A nanobody against a DUF4168 domain-containing protein

The target is a DUF4168 domain-containing protein from Flavobacteriaceae, or possibly one domain of it. Its binding site is a helical surface that mixes hydrophobic side chains with polar and charged ones.

Target sequence: MKKLLVLNLCFLSLIPLKSIAQSEIETKAISGAKLICNCTKTSLSKNSIDVVKLAEIYKSYNTNKKLLSKYNSDVQKINNKINLNYSTIESDIYACRSQFTQKYKSYLKNREFLSRIETIINNNPYTAGPKLIKTLAN

Starting binder, a nanobody of 118 residues: QGQLVESGGGLVQPGGSLRLSCADAGDNFSSKILAWYRQAPGKERELVARIFSSGNIEYADFVKGRFTISRDNAKSTLYLQMNSLKPEDTAMYYCARFDSLFGLEEYWGQGTRVTVSA

This is the structural model for those sequences.
């Protein structure tokens, strides 16, 4: 019968219980961040935001700022759409947060879980991009 | 800073009215999503009403037009006007604030007690 999990403390086959718990936290945090980022992307697109241009602008800002000037018109267009649809965007994105907190309720007190998600969200074009747009539109 | 202070709770007879207030000492009140929640003994905390920075409002079904949420951005104060109070409305009422749509932390007051009894 399979005895690998019970087997032994060979350096190859054994992951400390703390390491297994850390892997679960990392996996759940990645899944939770994907939920938030995908839901946010869908919400922005539903509200007439050009999410392809948003991601391009975000990427340019963070990797090649000399290309950013070619997006000046797109920045203004996206900013105008955000302002025109702000109430619906706010409600839809809040619903994304509610869906997340319901699904990951048991992890909401885990500091490592929250920290990992915040890192992903702060580096994702859909969750971090709207604030950047507001800054660039000045 | 992020401190919320509720007031206006008390003892009232059925059919009576109360107005709850929540003062927010933090910055940028007008940009926040604000809510009232309540928790009766032995029950889970439940939404009463939410008001978005846009002014959009959500009410729980049990409110049925009896309560009105409002905000005064000039005074950094959230209100809940509660009318036609029922014994079932007896609970601790909490003010809640969300500073960022993408932040996961909620800020809560200590609550104000509402008791509806004959």
């Amino acid at each position: 019968m399979k005895k690998l999990l019970v087997l032994n403390l060979c350096f190859l086959s054994l992951i400390p219980l703390k390491s297994i718990a850390q892997s679960e936290i990392e996996t759940k945090a990645i899944s939770g961040a994907k939920l938030i980022c995908n839901c946010t992307k869908t919400s922005l697109s539903k509200n007439s935001i050009d999410v392809v241009k948003l991601a391009e602008i975000y990427k340019s800002y963070n990797t090649n700022k000399k290309l950013l000037s070619k997006y000046n018109s797109d920045v203004q267009k996206i900013n105008n759409k955000i302002n025109l649809n702000y109430s619906t965007i706010e409600s839809d994105i809040y619903a994304c947060r509610s869906q997340f907190t319901q699904k990951y309720k048991s992890y909401l007190k885990n500091r490592e879980f929250l920290s990992r998600i915040e890192t992903i969200i702060n580096n994702n074009p859909y969750t971090a991009g709207p604030k950047l747009i507001k800054t660039l539109a000045n | 800073q992020g401190q919320l202070v509720e007031s206006g709770g008390g003892l009232v007879q059925p059919g009576g009215s109360l107005r709850l207030s929540c003062a927010d000492a933090g910055d940028n009140f007008s940009s926040k999503i604000l809510a009232w929640y309540r928790q009766a003994p032995g029950k889970e905390r439940e939404l009463v009403a939410r008001i978005f920075s846009s002014g959009n409002i959500e009410y729980a079904d049990f409110v049925k037009g009896r309560f009105t949420i409002s905000r005064d951005n000039a005074k950094s104060t959230l209100y809940l006007q509660m009318n036609s109070l029922k014994p079932e409305d007896t609970a601790m009422y909490y003010c809640a604030r969300f500073d960022s749509l993408f932040g996961l932390e909620e800020y809560w007051g200590q609550g104000t007690r509402v008791t509806v009894s004959a």

All structures here are generated by modelling, and every effect on binding is predicted from them rather than measured. Numbering runs sequentially along each chain, not by an antibody convention.

At the start, the binder's CDR1 and CDR2 loops gather around target E90 and Y94. CDR3 also touches these residues and extends to target R97 and a largely hydrophobic surface that includes I36, I93 and I117.

The first trial evaluates I33→N in the binder's CDR1, and the prediction is unfavorable. The isoleucine rests against target E90 and Y94, whereas the asparagine variant has no reliable modelled pose. A polar amide is probably a poor replacement for hydrocarbon beside the tyrosine ring.

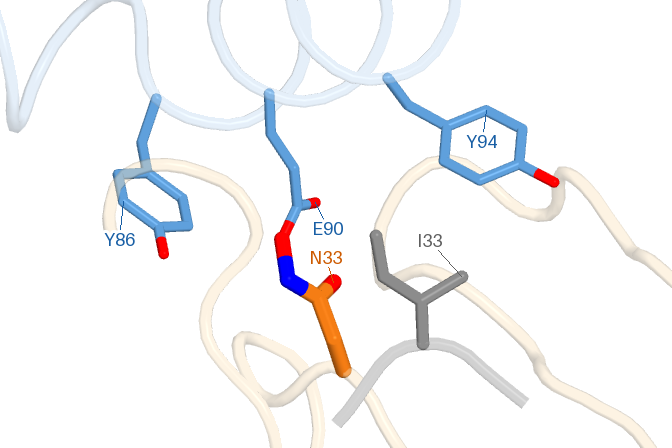
I33→N beside target Y86, E90 and Y94, with the old side chain gray, the new one orange and target residues blue. Each close-up shows one of several predicted models, with close polar atoms joined by dashes; only those that persist from model to model count as bonds in the text.

The predicted effect of F52→K, in CDR2, is to weaken binding. The phenylalanine lies against target E90, S91 and Y94, and with lysine the binder cannot be placed confidently. Although lysine could in principle pair with the glutamate, a broad nonpolar face seems to matter more.

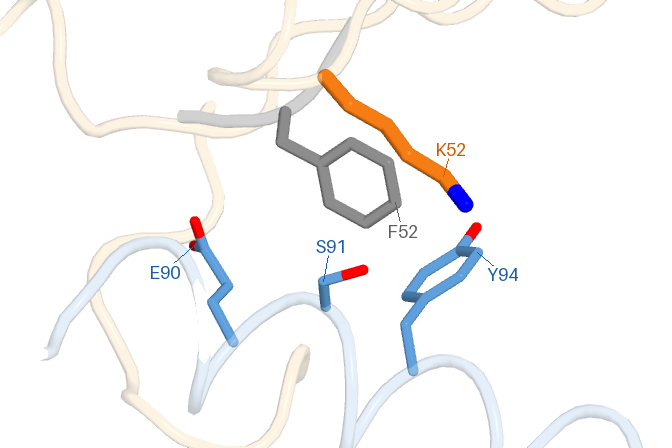
F52→K beside target E90, S91 and Y94.

If R50→K/S54→I is applied to CDR2, predicted binding goes down. Binder R50 touches and hydrogen-bonds to target Y94, while S54 meets target S87 and bonds to E90 through both side chain and backbone. The variant's pose is uncertain. Lysine lacks arginine's flat guanidinium and isoleucine has no hydroxyl, so either substitution could be responsible.

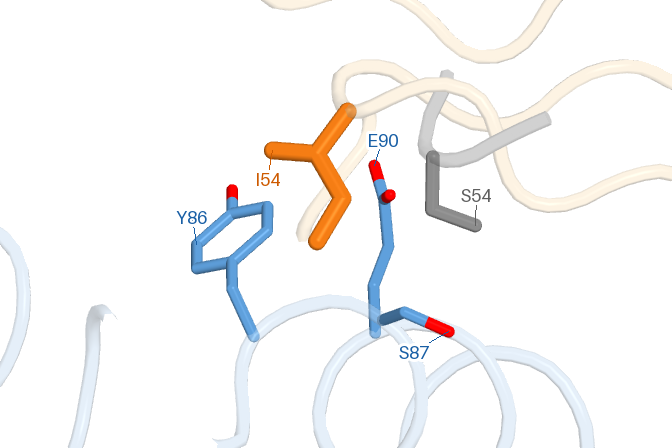
S54→I beside target Y86, S87 and E90.

Were CDR3 to take on F98→Q/L104→A, the expected result would be a loss of binding strength. Binder F98 contacts target Y94, and L104 lies against target I36 and I117 while its backbone bonds to R97. No dependable pose emerges. Both substitutions remove hydrophobic surface, a plausible cost that cannot be divided between them.

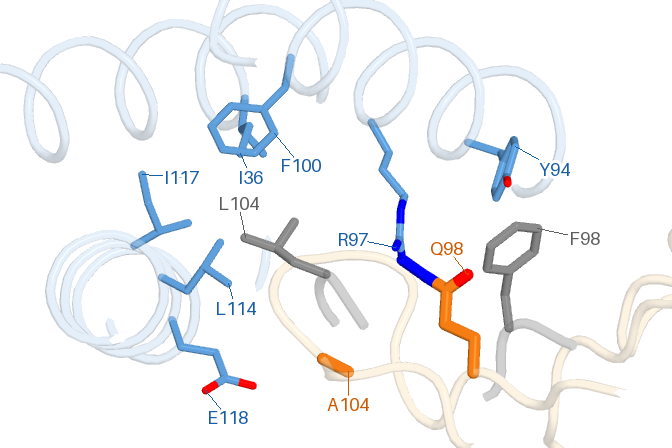
F98→Q/L104→A among target residues including I36, Y94, R97 and I117.

For F52→H, the computed binding outlook is negative. Histidine keeps a ring where phenylalanine meets target E90, S91 and Y94, but it is smaller and more polar, and its contacts cannot be assigned. Together with the lysine result, this suggests a preference for nonpolar packing here.

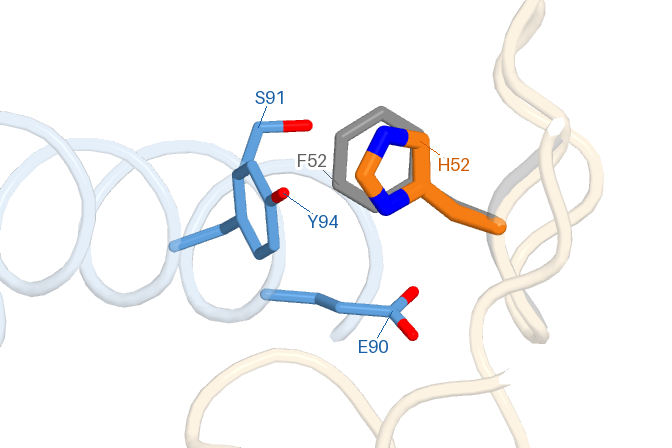
F52→H laid onto the earlier design's pose, beside target E90, S91 and Y94.

E106→Y, in CDR3, is expected to weaken binding. The glutamate forms a salt bridge with target R97, which a neutral tyrosine cannot reproduce. That may explain the result, though the variant yields no trustworthy pose. The starting design remains the running best.

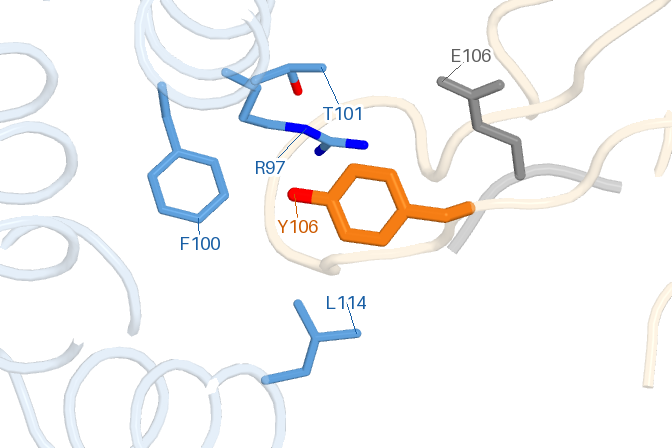
E106→Y beside target R97, F100, T101 and L114.

The next trial evaluates F98→L, and the prediction is strongly favorable. Leucine keeps the contact with target Y94 and adds one with R97, while binder I33 loses touch with target E90. A smaller, branched hydrophobe may fit beside the tyrosine and arginine better than a rigid ring. This variant becomes the running best.

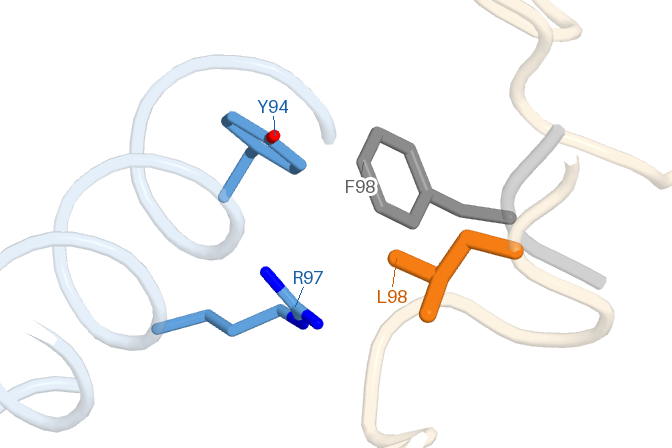
F98→L beside target Y94 and R97.

The predicted effect of G103→S, also in CDR3, is to strengthen binding. Both residues make a backbone hydrogen bond to target R97, so the contacts do not explain the gain. Serine may restrain the loop, being less flexible than glycine. The running best now carries both L98 and S103.

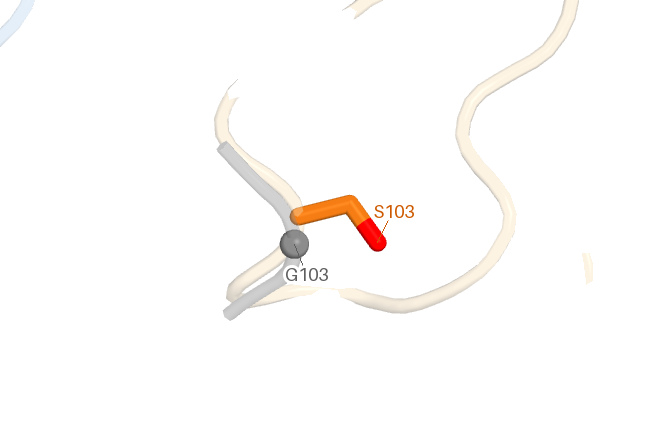
G103→S, with no target residue close enough to be drawn.

If S54→F/L101→F is applied, predicted binding falls sharply. In the running best, S54 touches target Y86 and S87 and hydrogen-bonds to E90, while binder L101 in CDR3 lies against target E90, I93 and Y94. The variant cannot be positioned reliably. Loss of the hydroxyl, crowding by the new rings, or both may be the cause.

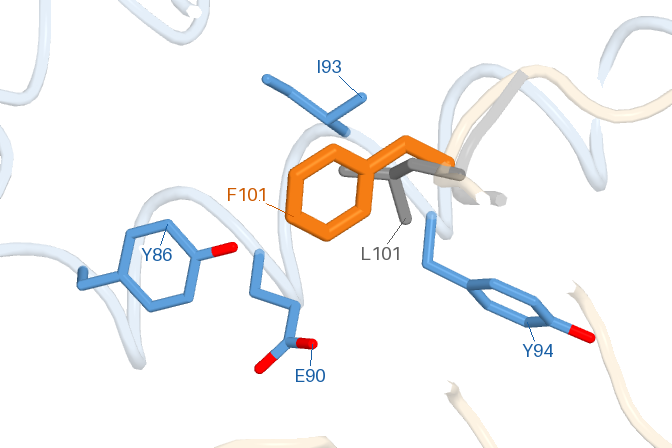
L101→F beside target Y86, E90, I93 and Y94.

Were the binder to take on R50→Y, the result would be a large loss of predicted binding. Arginine supplies both packing and a hydrogen bond to target Y94, and the variant has no convincing pose. Tyrosine is capable of both interactions, so arginine's reach, geometry or charge probably matters.

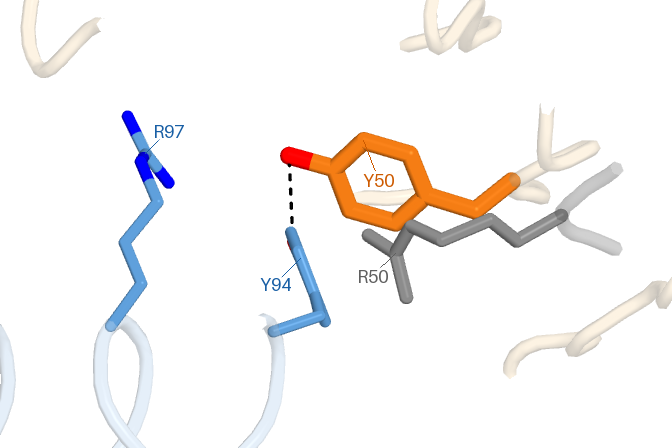
R50→Y beside target Y94 and R97.

For L101→F/E106→Q, the computed outlook is negative. Binder F101 retains target E90 and I93 but trades Y94 for Y86, and its neighbor F102 loses target I36 and I121. Binder position 106 only grazes target R97 before and after. The contacts point toward disturbed CDR3 packing, although neither substitution is tested alone.

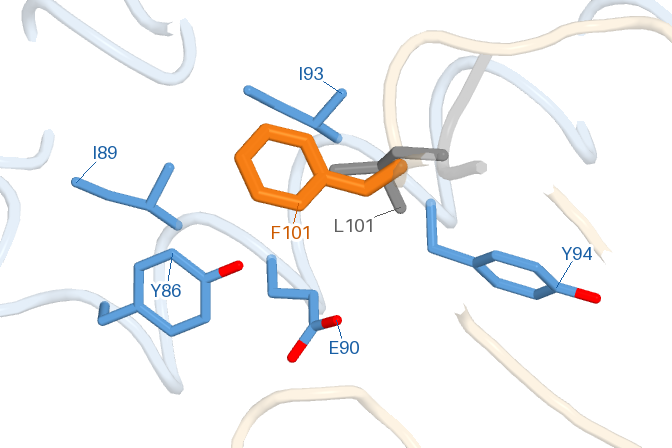
L101→F beside target Y86, I89, E90, I93 and Y94.

S53→W, in CDR2, is expected to weaken binding greatly. The serine hydrogen-bonds to target Y86 and E90, and its backbone also bonds to E90. With tryptophan, the binding geometry is unresolved. A bulky indole is unlikely to reproduce the close polar contacts of a small hydroxyl.

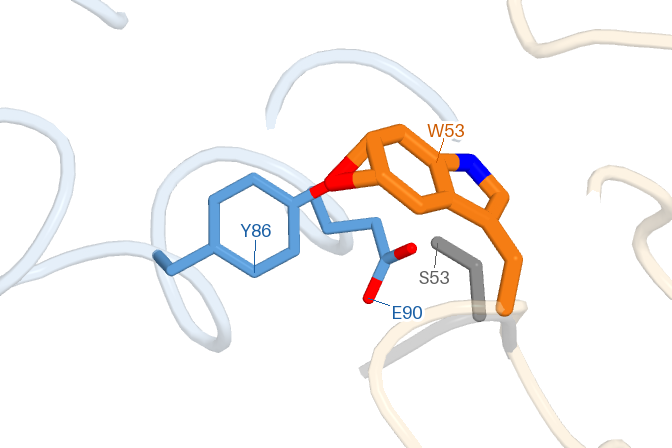
S53→W beside target Y86 and E90.

L101→P/F102→L is evaluated next, and the prediction is favorable. Proline preserves the contacts with target E90, I93 and Y94. Binder L102 keeps target I93 and T127 but gives up I36, T40 and I121. Elsewhere, binder I33 regains target E90, and binder E105 loses a salt bridge to target R111. These contacts do not readily explain the gain. Proline may stiffen the loop in a useful shape, but the credit belongs to the pair, and both pass into the running best.

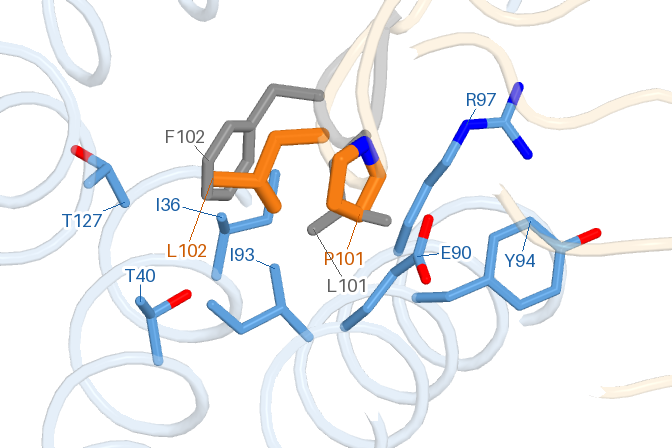
L101→P/F102→L among target residues including E90, I93, Y94 and T127.

The predicted effect of R50→K/E106→S is to weaken binding severely. Binder R50 still bonds to target Y94, whereas binder E106 now has no stable target contact. Suspicion therefore falls on losing the arginine, but the variant's pose is uncertain and the two effects are not separated.

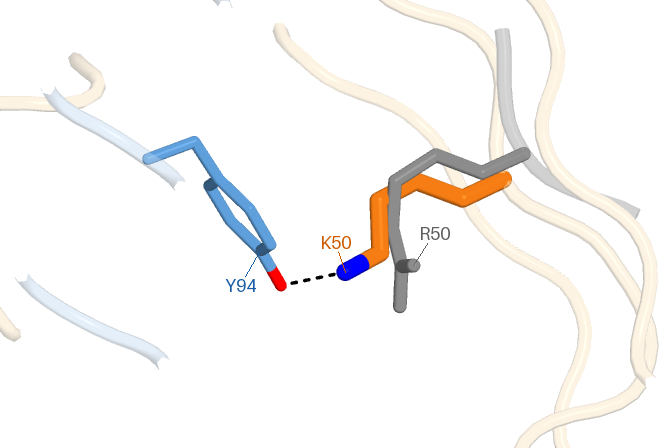
R50→K beside target Y94.

If S53→M/P101→F is applied, predicted binding drops steeply. Methionine touches target Y86 and keeps the backbone bond to E90, but serine's side-chain hydrogen bonds disappear. Phenylalanine retains only target I93 of proline's partners. Binder I33 also loses target E90, and binder L98 loses target Y94, suggesting a disturbance that spreads across the interface.

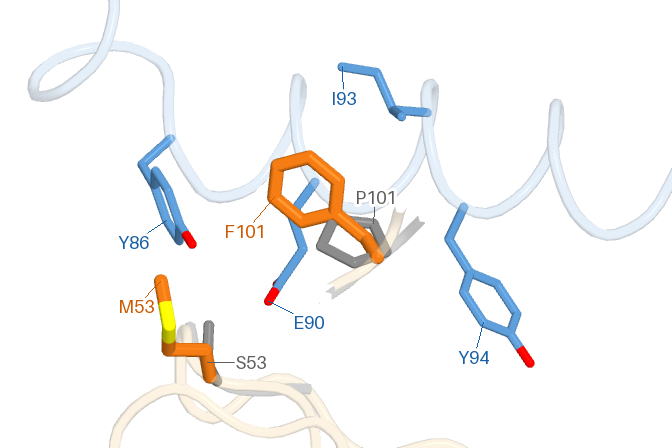
S53→M/P101→F beside target Y86, E90, I93 and Y94.

Were the binder to take on S53→M alone, the expected result would be weaker binding. Methionine lies against target Y86 and E90 with the backbone bond intact, while binder I33 again loses target E90. Packing apparently cannot replace the hydroxyl's hydrogen bonds. The loss is smaller than with the preceding pair, implying that P101→F adds a cost there.

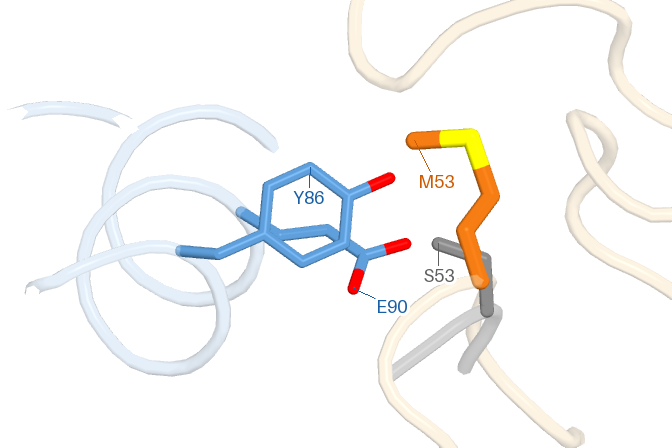
S53→M beside target Y86 and E90.

For S53→Y, the computed outlook is strongly negative. Tyrosine touches target Y86 and keeps the backbone bond to E90, but makes neither of serine's side-chain bonds, and binder I33 loses target E90. Its hydroxyl probably sits too far from the backbone. Along with tryptophan and methionine, it suggests that this position suits a small polar residue.

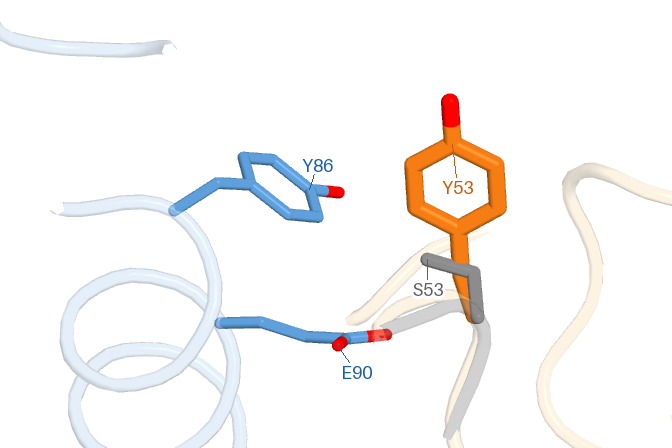
S53→Y beside target Y86 and E90.

The best design overall carries F98→L/L101→P/F102→L/G103→S. It has a confidently modelled interface and is predicted to bind far better than the start.

Final sequence: QGQLVESGGGLVQPGGSLRLSCADAGDNFSSKILAWYRQAPGKERELVARIFSSGNIEYADFVKGRFTISRDNAKSTLYLQMNSLKPEDTAMYYCARLDSPLSLEEYWGQGTRVTVSA

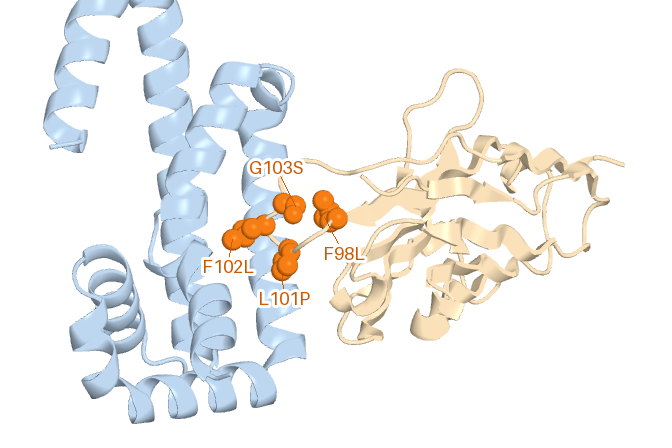
The whole final complex, with the target pale blue, the binder pale orange and the side chains that differ from the start as orange spheres.

Against this target, the predictions favor a binder that surrounds E90 with small hydrogen-bond donors and packs closely around Y94. In CDR2, that means serines at 53 and 54, both bonded to target E90, with binder N56 bonding to target S87 nearby. The evidence is firmer for S53, since S54 changes only in pairs. Arginine at binder position 50 and phenylalanine at 52 are favored against target Y94, as is a hydrophobic residue at 33 in CDR1.

In CDR3, the predictions favor moderately sized nonpolar side chains: L98 against target Y94 and R97, and P101 with L102 over target I93. Serine is preferred to glycine at binder position 103, where the backbone bonds to target R97, and binder L104 extends the interface to target F100 and I117. The predictions argue against bulky residues at binder position 53, polar replacements at 33 or 52, giving up R50 and, less certainly, phenylalanine at 101. They also disfavor tyrosine at binder position 106, at least while the glutamate there pairs with target R97.